The target is a CENP-V/GFA domain-containing protein from Pseudomonadota.

Its sequence is: MNELAPNKISCLCGVVTLTTKPIKQQFTACHCGMCRRWGGGPLLAVDCGTEVQFDGDEFVAIYNSSEWAERGFCKKCGTHLFYRLKESREYQIPVGLFEEVVTLKFGLQVFIDRKPDYYTFADITQKMSEEEIYEMYKPKS

The starting minibinder is: GAHRTLFQMKMVMNDLWDAAFEKDDEELQELAEEVLKAQDGAKSEEEAIEAWKQFIHDAEEKIDDPEMQEMFRELKELLEEMEEEEEEEKKQ

A model of the two together, with the target as the first chain:
Amino acid sequence: MNELAPNKISCLCGVVTLTTKPIKQQFTACHCGMCRRWGGGPLLAVDCGTEVQFDGDEFVAIYNSSEWAERGFCKKCGTHLFYRLKESREYQIPVGLFEEVVTLKFGLQVFIDRKPDYYTFADITQKMSEEEIYEMYKPKS
Amino acid sequence: GAHRTLFQMKMVMNDLWDAAFEKDDEELQELAEEVLKAQDGAKSEEEAIEAWKQFIHDAEEKIDDPEMQEMFRELKELLEEMEEEEEEEKKQ
């Protein structure tokens, strides 16, 4: 059983810490244009659900990046801390923030049709296009 | 159609693969990686379907967890649906 204990993760300068744990055994690369513009490359993140506890809240800046989502970062050092859905409060946490050993598999690439040509991951992953991602959010009727 | 069915198969497969990691089932993890490689290399939807049929054949006797059995059953049903849609499209 791989029941994970909560992880303590921090921004580069240490003034913000998060306590959370992945709810998936896999992390995802998002190749969409917004993620690439935000961080200088694809966003590599793991789903941590809604159970995220902050310490150092006063140093967390929030950018309202779209109609449905916002992005958090440390206002002191700039470290990107999360992508968060506004209504559900579900968090995607950059996988690189997890300093301790977390056994996560690179398992999924999304918006693969938006990936520029200048990089390619060698890993074998599931891949979904922008259209396929939107199909996941369509009503089932 | 077949397009919607394919994304549903990808969704179920991702959940199954995640469960394989959670249970530390290395053999099922490897089988899942092989079908993903075959899907990536497929030159037609027919080749992709054959890769999925091979995965089902290889994995069928290895799944004994109830949740994973449910996911596996769903995957088999989606594959059958996808085959039927392909056959109908070829008859046009």

Every structure and outcome here is a computed prediction, with nothing measured in a lab.

Let's begin with N14E+L36P: swapping in this pair is predicted to leave a far weaker binder. In the starting design, binder N14 makes a backbone hydrogen bond with target Q26, and binder L36 rests against target I124, T125 and Q126. The variant can't be placed reliably on the target. A proline could well disrupt the binder's second helix, but we can't separate that from the new charge on the first. The starting design remains our baseline.

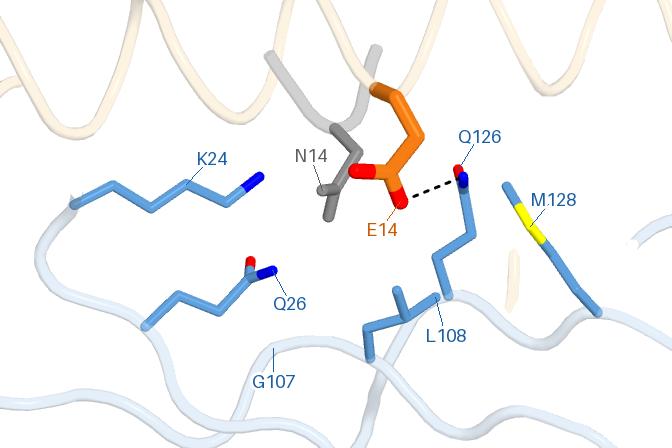
N14E beside target Q26, L108 and Q126, with the old side chain gray, the new one orange and target residues blue. Dashes in these pictures mark polar contacts in a single prediction; a bond that most other predictions lack is treated as absent in the text.

Evaluating F7V suggests better predicted binding. On the first helix, valine meets the same target residues as phenylalanine did: E132, E135 and M136. Nearby, binder R4 gains packing against target E135, while binder M11 loses touch with target M128. Perhaps the compact side chain lets the two helical surfaces settle together more comfortably. F7V joins the baseline.

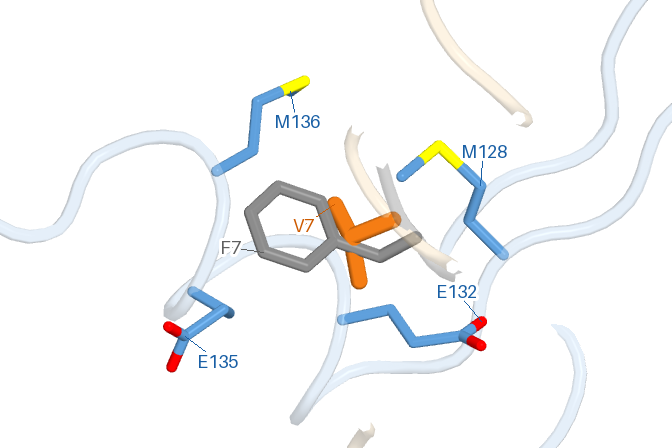
F7V with target M128, E132, E135 and M136.

Versus that baseline, W17D is predicted to bind worse. The tryptophan, also on the first helix, lies across target K105, G107 and T125. Aspartate trades that coverage for a salt bridge to K105, and binder V7, K10 and D18 each lose some packing. The charge pair apparently can't repay the loss, even with a new hydrogen bond from binder R4 to the backbone of target K138. We keep W17.

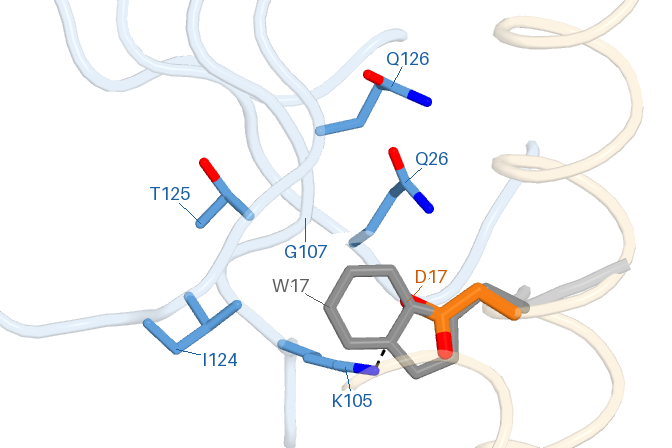
W17D with target K105, G107 and T125.

If the binder carries K10Y, we expect it to bind far less strongly. This first-helix lysine does several jobs: it lies against target Q126 and E132, hydrogen-bonds to the backbone of target K127, and forms a salt bridge with E132. Tyrosine is bulkier and has no positive charge, which may explain the drop, though the variant gives no trustworthy pose to inspect. K10 stays.

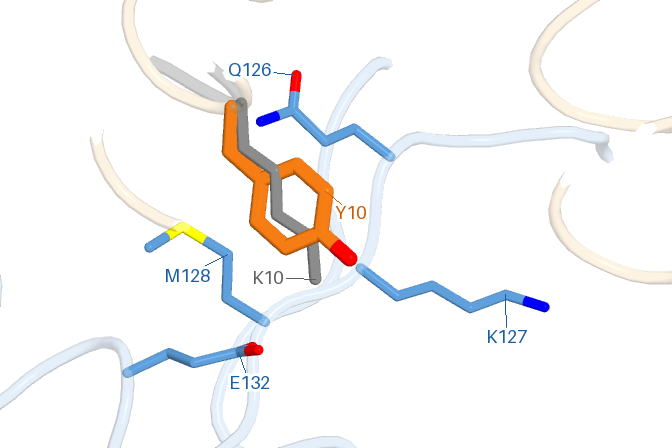
K10Y with target Q126, K127, M128 and E132.

Basically, H3L+W17F+M71K pushes predicted binding upward. Binder H3 has no lasting contact, whereas leucine there reaches target E131 and E135, presumably along the carbon portions of their side chains. Binder F17 gives up the tryptophan's packing and only brushes target Q26. Position 71, on the binder's fourth helix, stays out of the interface. The leucine is a tempting explanation, but nothing isolates it. All three mutations go forward.

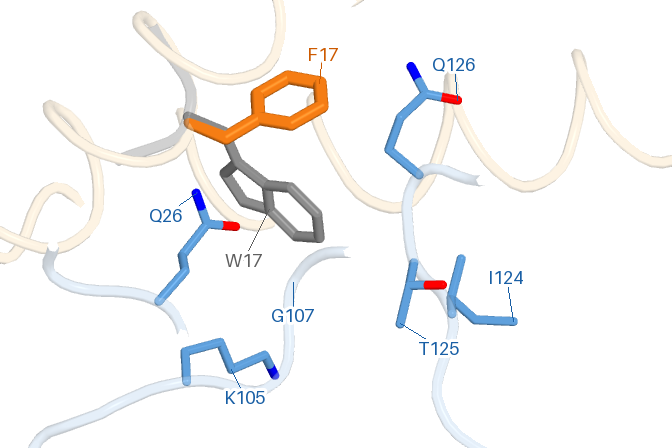
W17F with target Q26, K105, G107 and T125.

Swapping in V7I+E22D is predicted to leave a weaker binder. Isoleucine keeps valine's partners, target E132, E135 and M136, but binder R4 stops packing against E135. Binder D22 retains the glutamate's contact with target Q25, adding packing and a backbone-to-backbone hydrogen bond with target M1. Extra bulk at position 7 might nudge the helices apart, although either mutation could be responsible. Neither is kept.

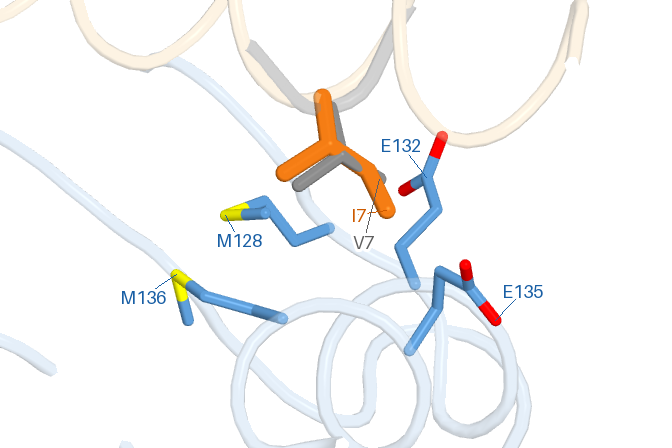
V7I with target M128, E132, E135 and M136.

Modelling K10Y+Q39L suggests poorer binding. Here we can see the tyrosine: it sits against target Q126, M128 and E132 and makes a backbone hydrogen bond with Q126. Gone are the lysine's salt bridge to E132 and its bond to the backbone of target K127. On the binder's second helix, L39 loses the glutamine's hydrogen bond to Q126. Given the result for K10Y alone, the missing lysine is the likelier cause. The baseline stands.

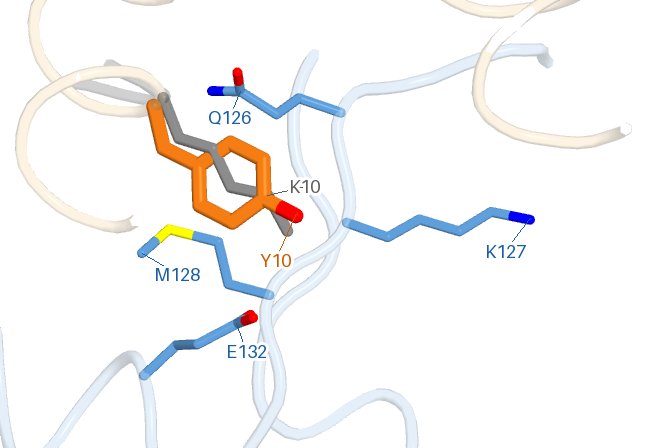
K10Y in this variant, with target Q126, K127, M128 and E132.

Versus the baseline, N14L+D24Q+K37A is predicted to bind about equally well. Binder L14 keeps the asparagine's contact with target Q126 and adds the hydrophobic target L108. Binder loop residue 24 merely grazes the target's N-terminus either way, and alanine at 37 still touches target I124. Elsewhere, binder E33 gains a salt bridge to target K105, while binder D18 loses a hydrogen bond to target Q26. These shifts may cancel, and we carry nothing forward.

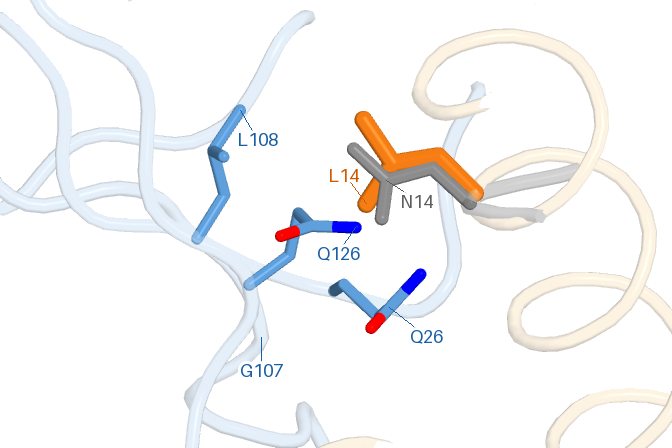
N14L with target Q26, G107, L108 and Q126.

If we introduce D15A+Q39N, the binder is expected to hold on about as strongly. Alanine removes binder D15's faint contact with target K24. Asparagine, shorter than glutamine, no longer makes position 39's hydrogen bond to target Q126, and binder R4 and F21 lose some packing too. So that hydrogen bond looks dispensable. The baseline is unchanged.

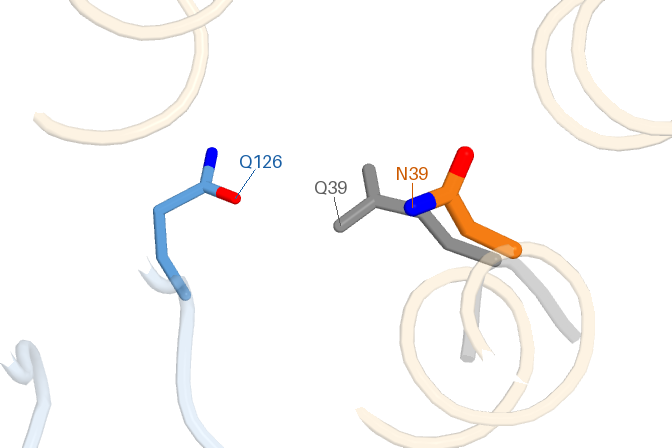
Q39N with target Q126.

K37R basically moves predicted binding nowhere. At this second-helix position, lysine and arginine both lean on target I124. An isoleucine side chain offers nothing to either charged tip, and alanine made the contact too, so the identity of this residue seems to matter little. We stay with K37.

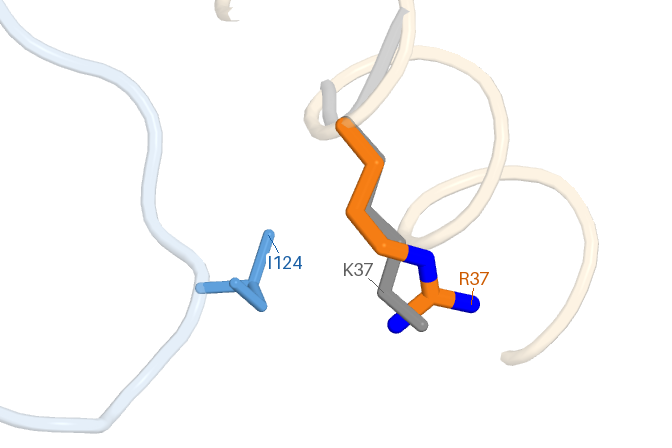
K37R with target I124.

Swapping in N14L+L31I+Q54R leaves a binder predicted to be about as good. Once again, binder L14 adds target L108 to its contact with target Q126, this time with a backbone hydrogen bond to target Q26. Binder positions 31 and 54, on the second and third helices, make no sustained contact before or after. Reaching L108 has brought no evident gain in either combination, and we leave these mutations behind.

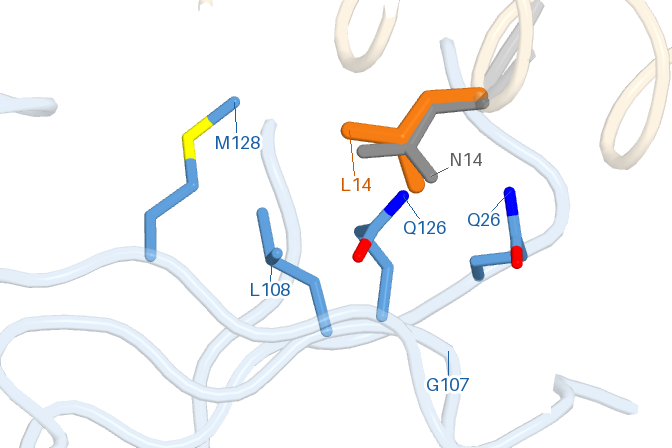
N14L with target Q26, L108, Q126 and M128.

Modelling E33V suggests essentially unchanged binding. Both glutamate and valine at this second-helix position rest against target I124. You might expect a hydrophobic partner to suit isoleucine better, but valine is also a poorer helix former, which could offset any benefit. E33 remains.

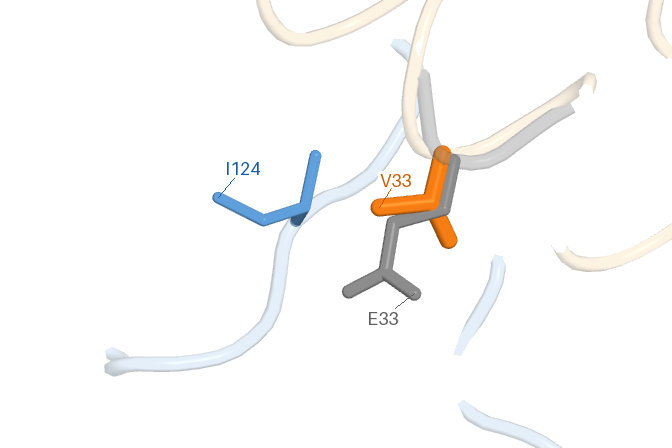
E33V with target I124.

Versus the baseline, D18N+L36W is predicted to bind better. Tryptophan lays a broader surface on the target residues that leucine covered, I124, T125 and Q126. Binder N18 keeps the aspartate's contact with target K24 and its hydrogen bond to the backbone of target Q25, but loses the bonds to target Q26.

The neighbors adjust as well. Binder K10 gains a backbone hydrogen bond with target Q126 as binder Q39 lets go of that residue, binder N14 bonds to target K24, and binder F17 settles against target K105. The benefit may come from this wider rearrangement, and we can't credit either mutation alone. Both enter the baseline.

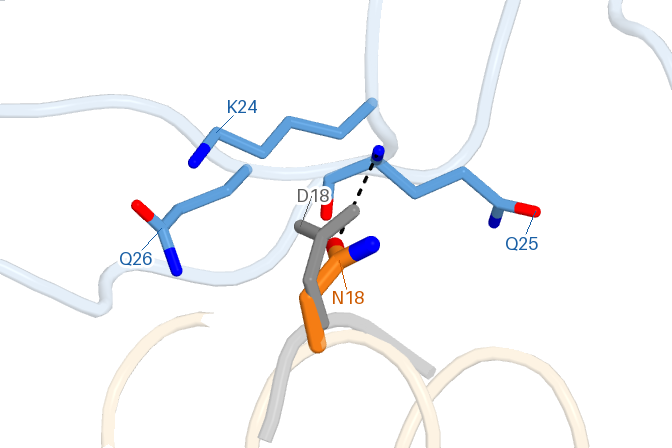
D18N with target K24, Q25 and Q26.

If the binder now takes E22Q, it's expected to bind about as strongly. At the end of the first helix, glutamate lies against target Q25, while glutamine only skims target N2 and Q25. Neither the charge nor that packing appears to contribute much. We keep E22.

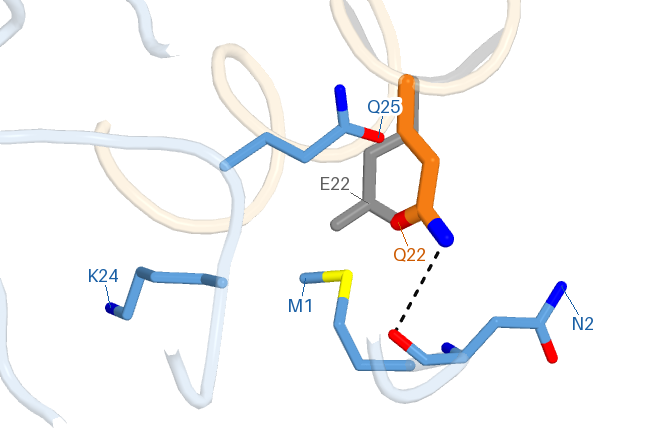
E22Q with target M1, N2, K24 and Q25.

Basically, Q29E leaves predicted binding where it was. This second-helix residue sits at the very limit of contact with target K105. A glutamate could in principle pair with that lysine, but the contact stays marginal and no salt bridge appears. The baseline holds.

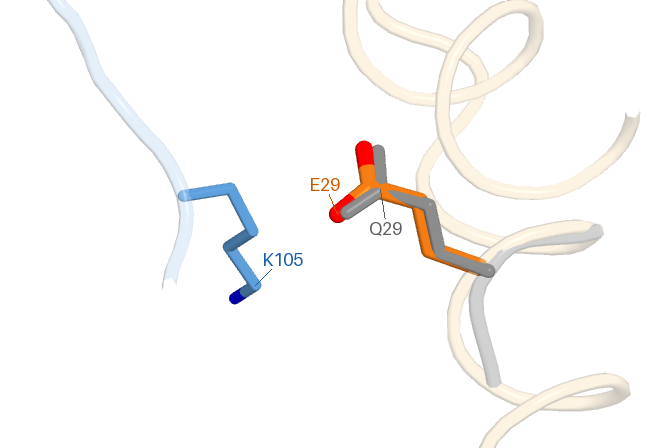
Q29E with target K105.

Swapping in F21I is predicted to give a roughly equivalent binder. The first-helix phenylalanine spans target Q25, T103, L104 and K105, whereas isoleucine reaches only Q25 and K105. Binder E22 also loses its packing against Q25, while binder N18 gains a hydrogen bond to target Q26. A smaller hydrophobic residue seems sufficient, perhaps helped by that bond, but F21 stays.

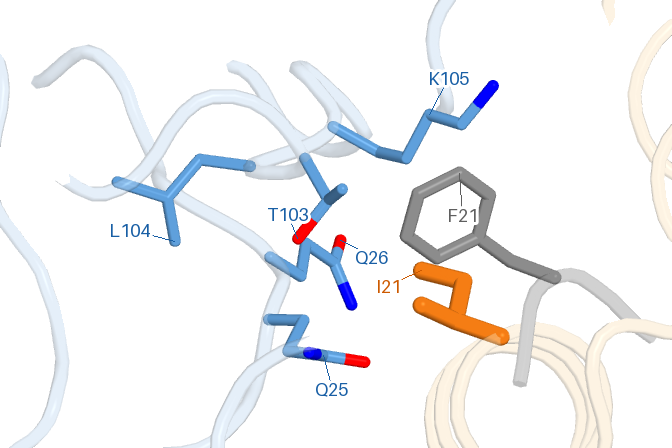
F21I with target Q25, T103, L104 and K105.

Evaluating E70A suggests little change in computed binding. Neither side chain engages the target from this spot on the binder's fourth helix, so removing the charge has no obvious route to an effect. We don't adopt it.

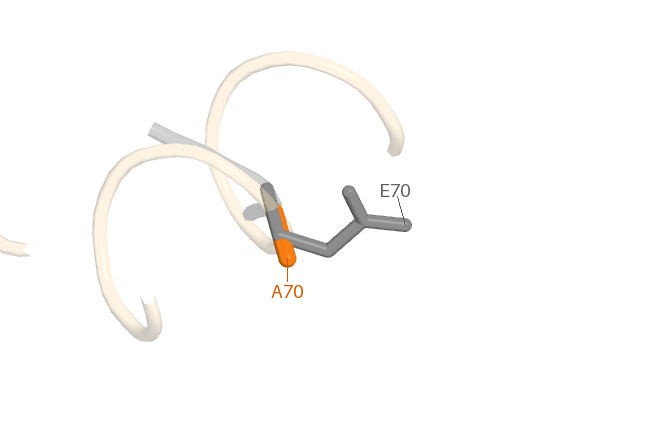
E70A, with no target residue near enough to draw.

Versus the baseline, D40Y is predicted to bind far worse. The second-helix aspartate forms a salt bridge with target K127, and tyrosine replaces that with packing against target I124, T125 and K127. Binder R4, K10 and W36 pick up contacts, but hydrogen bonds from binder K10 to target Q126 and from binder N14 to target K24 disappear. The lost charge pair, the bulky ring or both probably unsettle the fit. D40 stays.

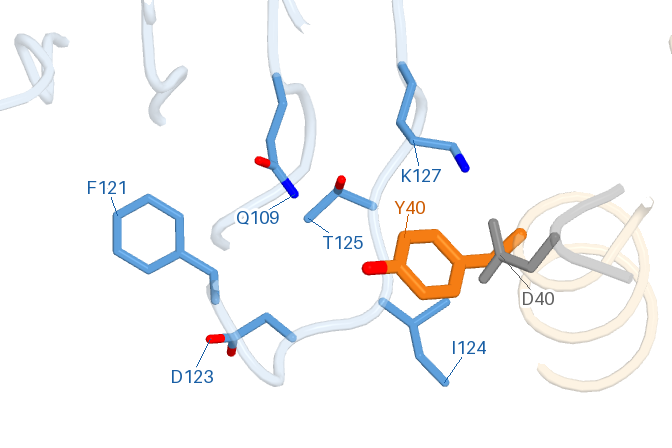
D40Y, with the old binder laid onto the new pose beside target I124, T125 and K127.

If we make E33D, the binder is expected to bind less strongly. Glutamate lightly brushes target K105 and I124, and the shorter aspartate brushes only I124. Binder N18 shifts its packing from target K24 to target Q26. These small changes don't really explain the result. Aspartate's low helix propensity may contribute, though valine, also a modest helix former, was tolerated on an earlier baseline. We keep E33.

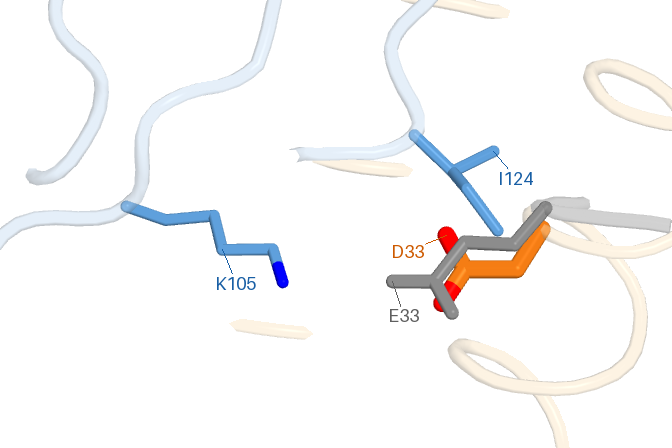
E33D with target K105 and I124.

That leaves H3L+F7V+W17F+D18N+L36W+M71K as the best design, with a confidently modelled interface and far better predicted binding than the start.

Its sequence is: GALRTLVQMKMVMNDLFNAAFEKDDEELQELAEEVWKAQDGAKSEEEAIEAWKQFIHDAEEKIDDPEMQEKFRELKELLEEMEEEEEEEKKQ

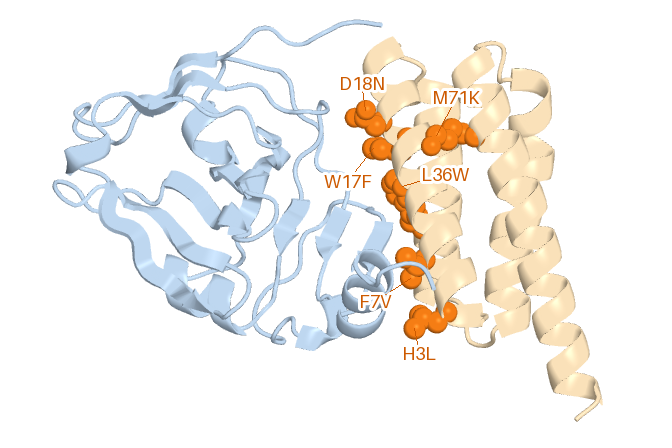
The final complex, with the target pale blue, the binder pale orange and side chains that differ from the start as orange spheres.

So what does this target want? The predictions favor a binder whose first two helices cover the target's I124 to M128 stretch and the neighboring helical residues E131, E132, E135 and M136. Charge pairs appear central: binder K10 with target E132, and binder D40 with target K127. Binder R4 also pairs with target E135, though no variant tests it. At binder position 7, compact valine is favored over phenylalanine, the only gain traced to a single mutation.

The predictions also favor binder L3 against the target helix, F17 beside target K105, N18 by the target's K24 and Q25, and a broad W36 over target I124 to Q126, though each is supported only in combination. There is more freedom at binder positions 14, 21, 22, 29, 37 and 39. What the predictions advise against is tyrosine at binder position 10 or 40, aspartate at 17 or 33, and, less certainly, isoleucine at 7 or proline within the second helix.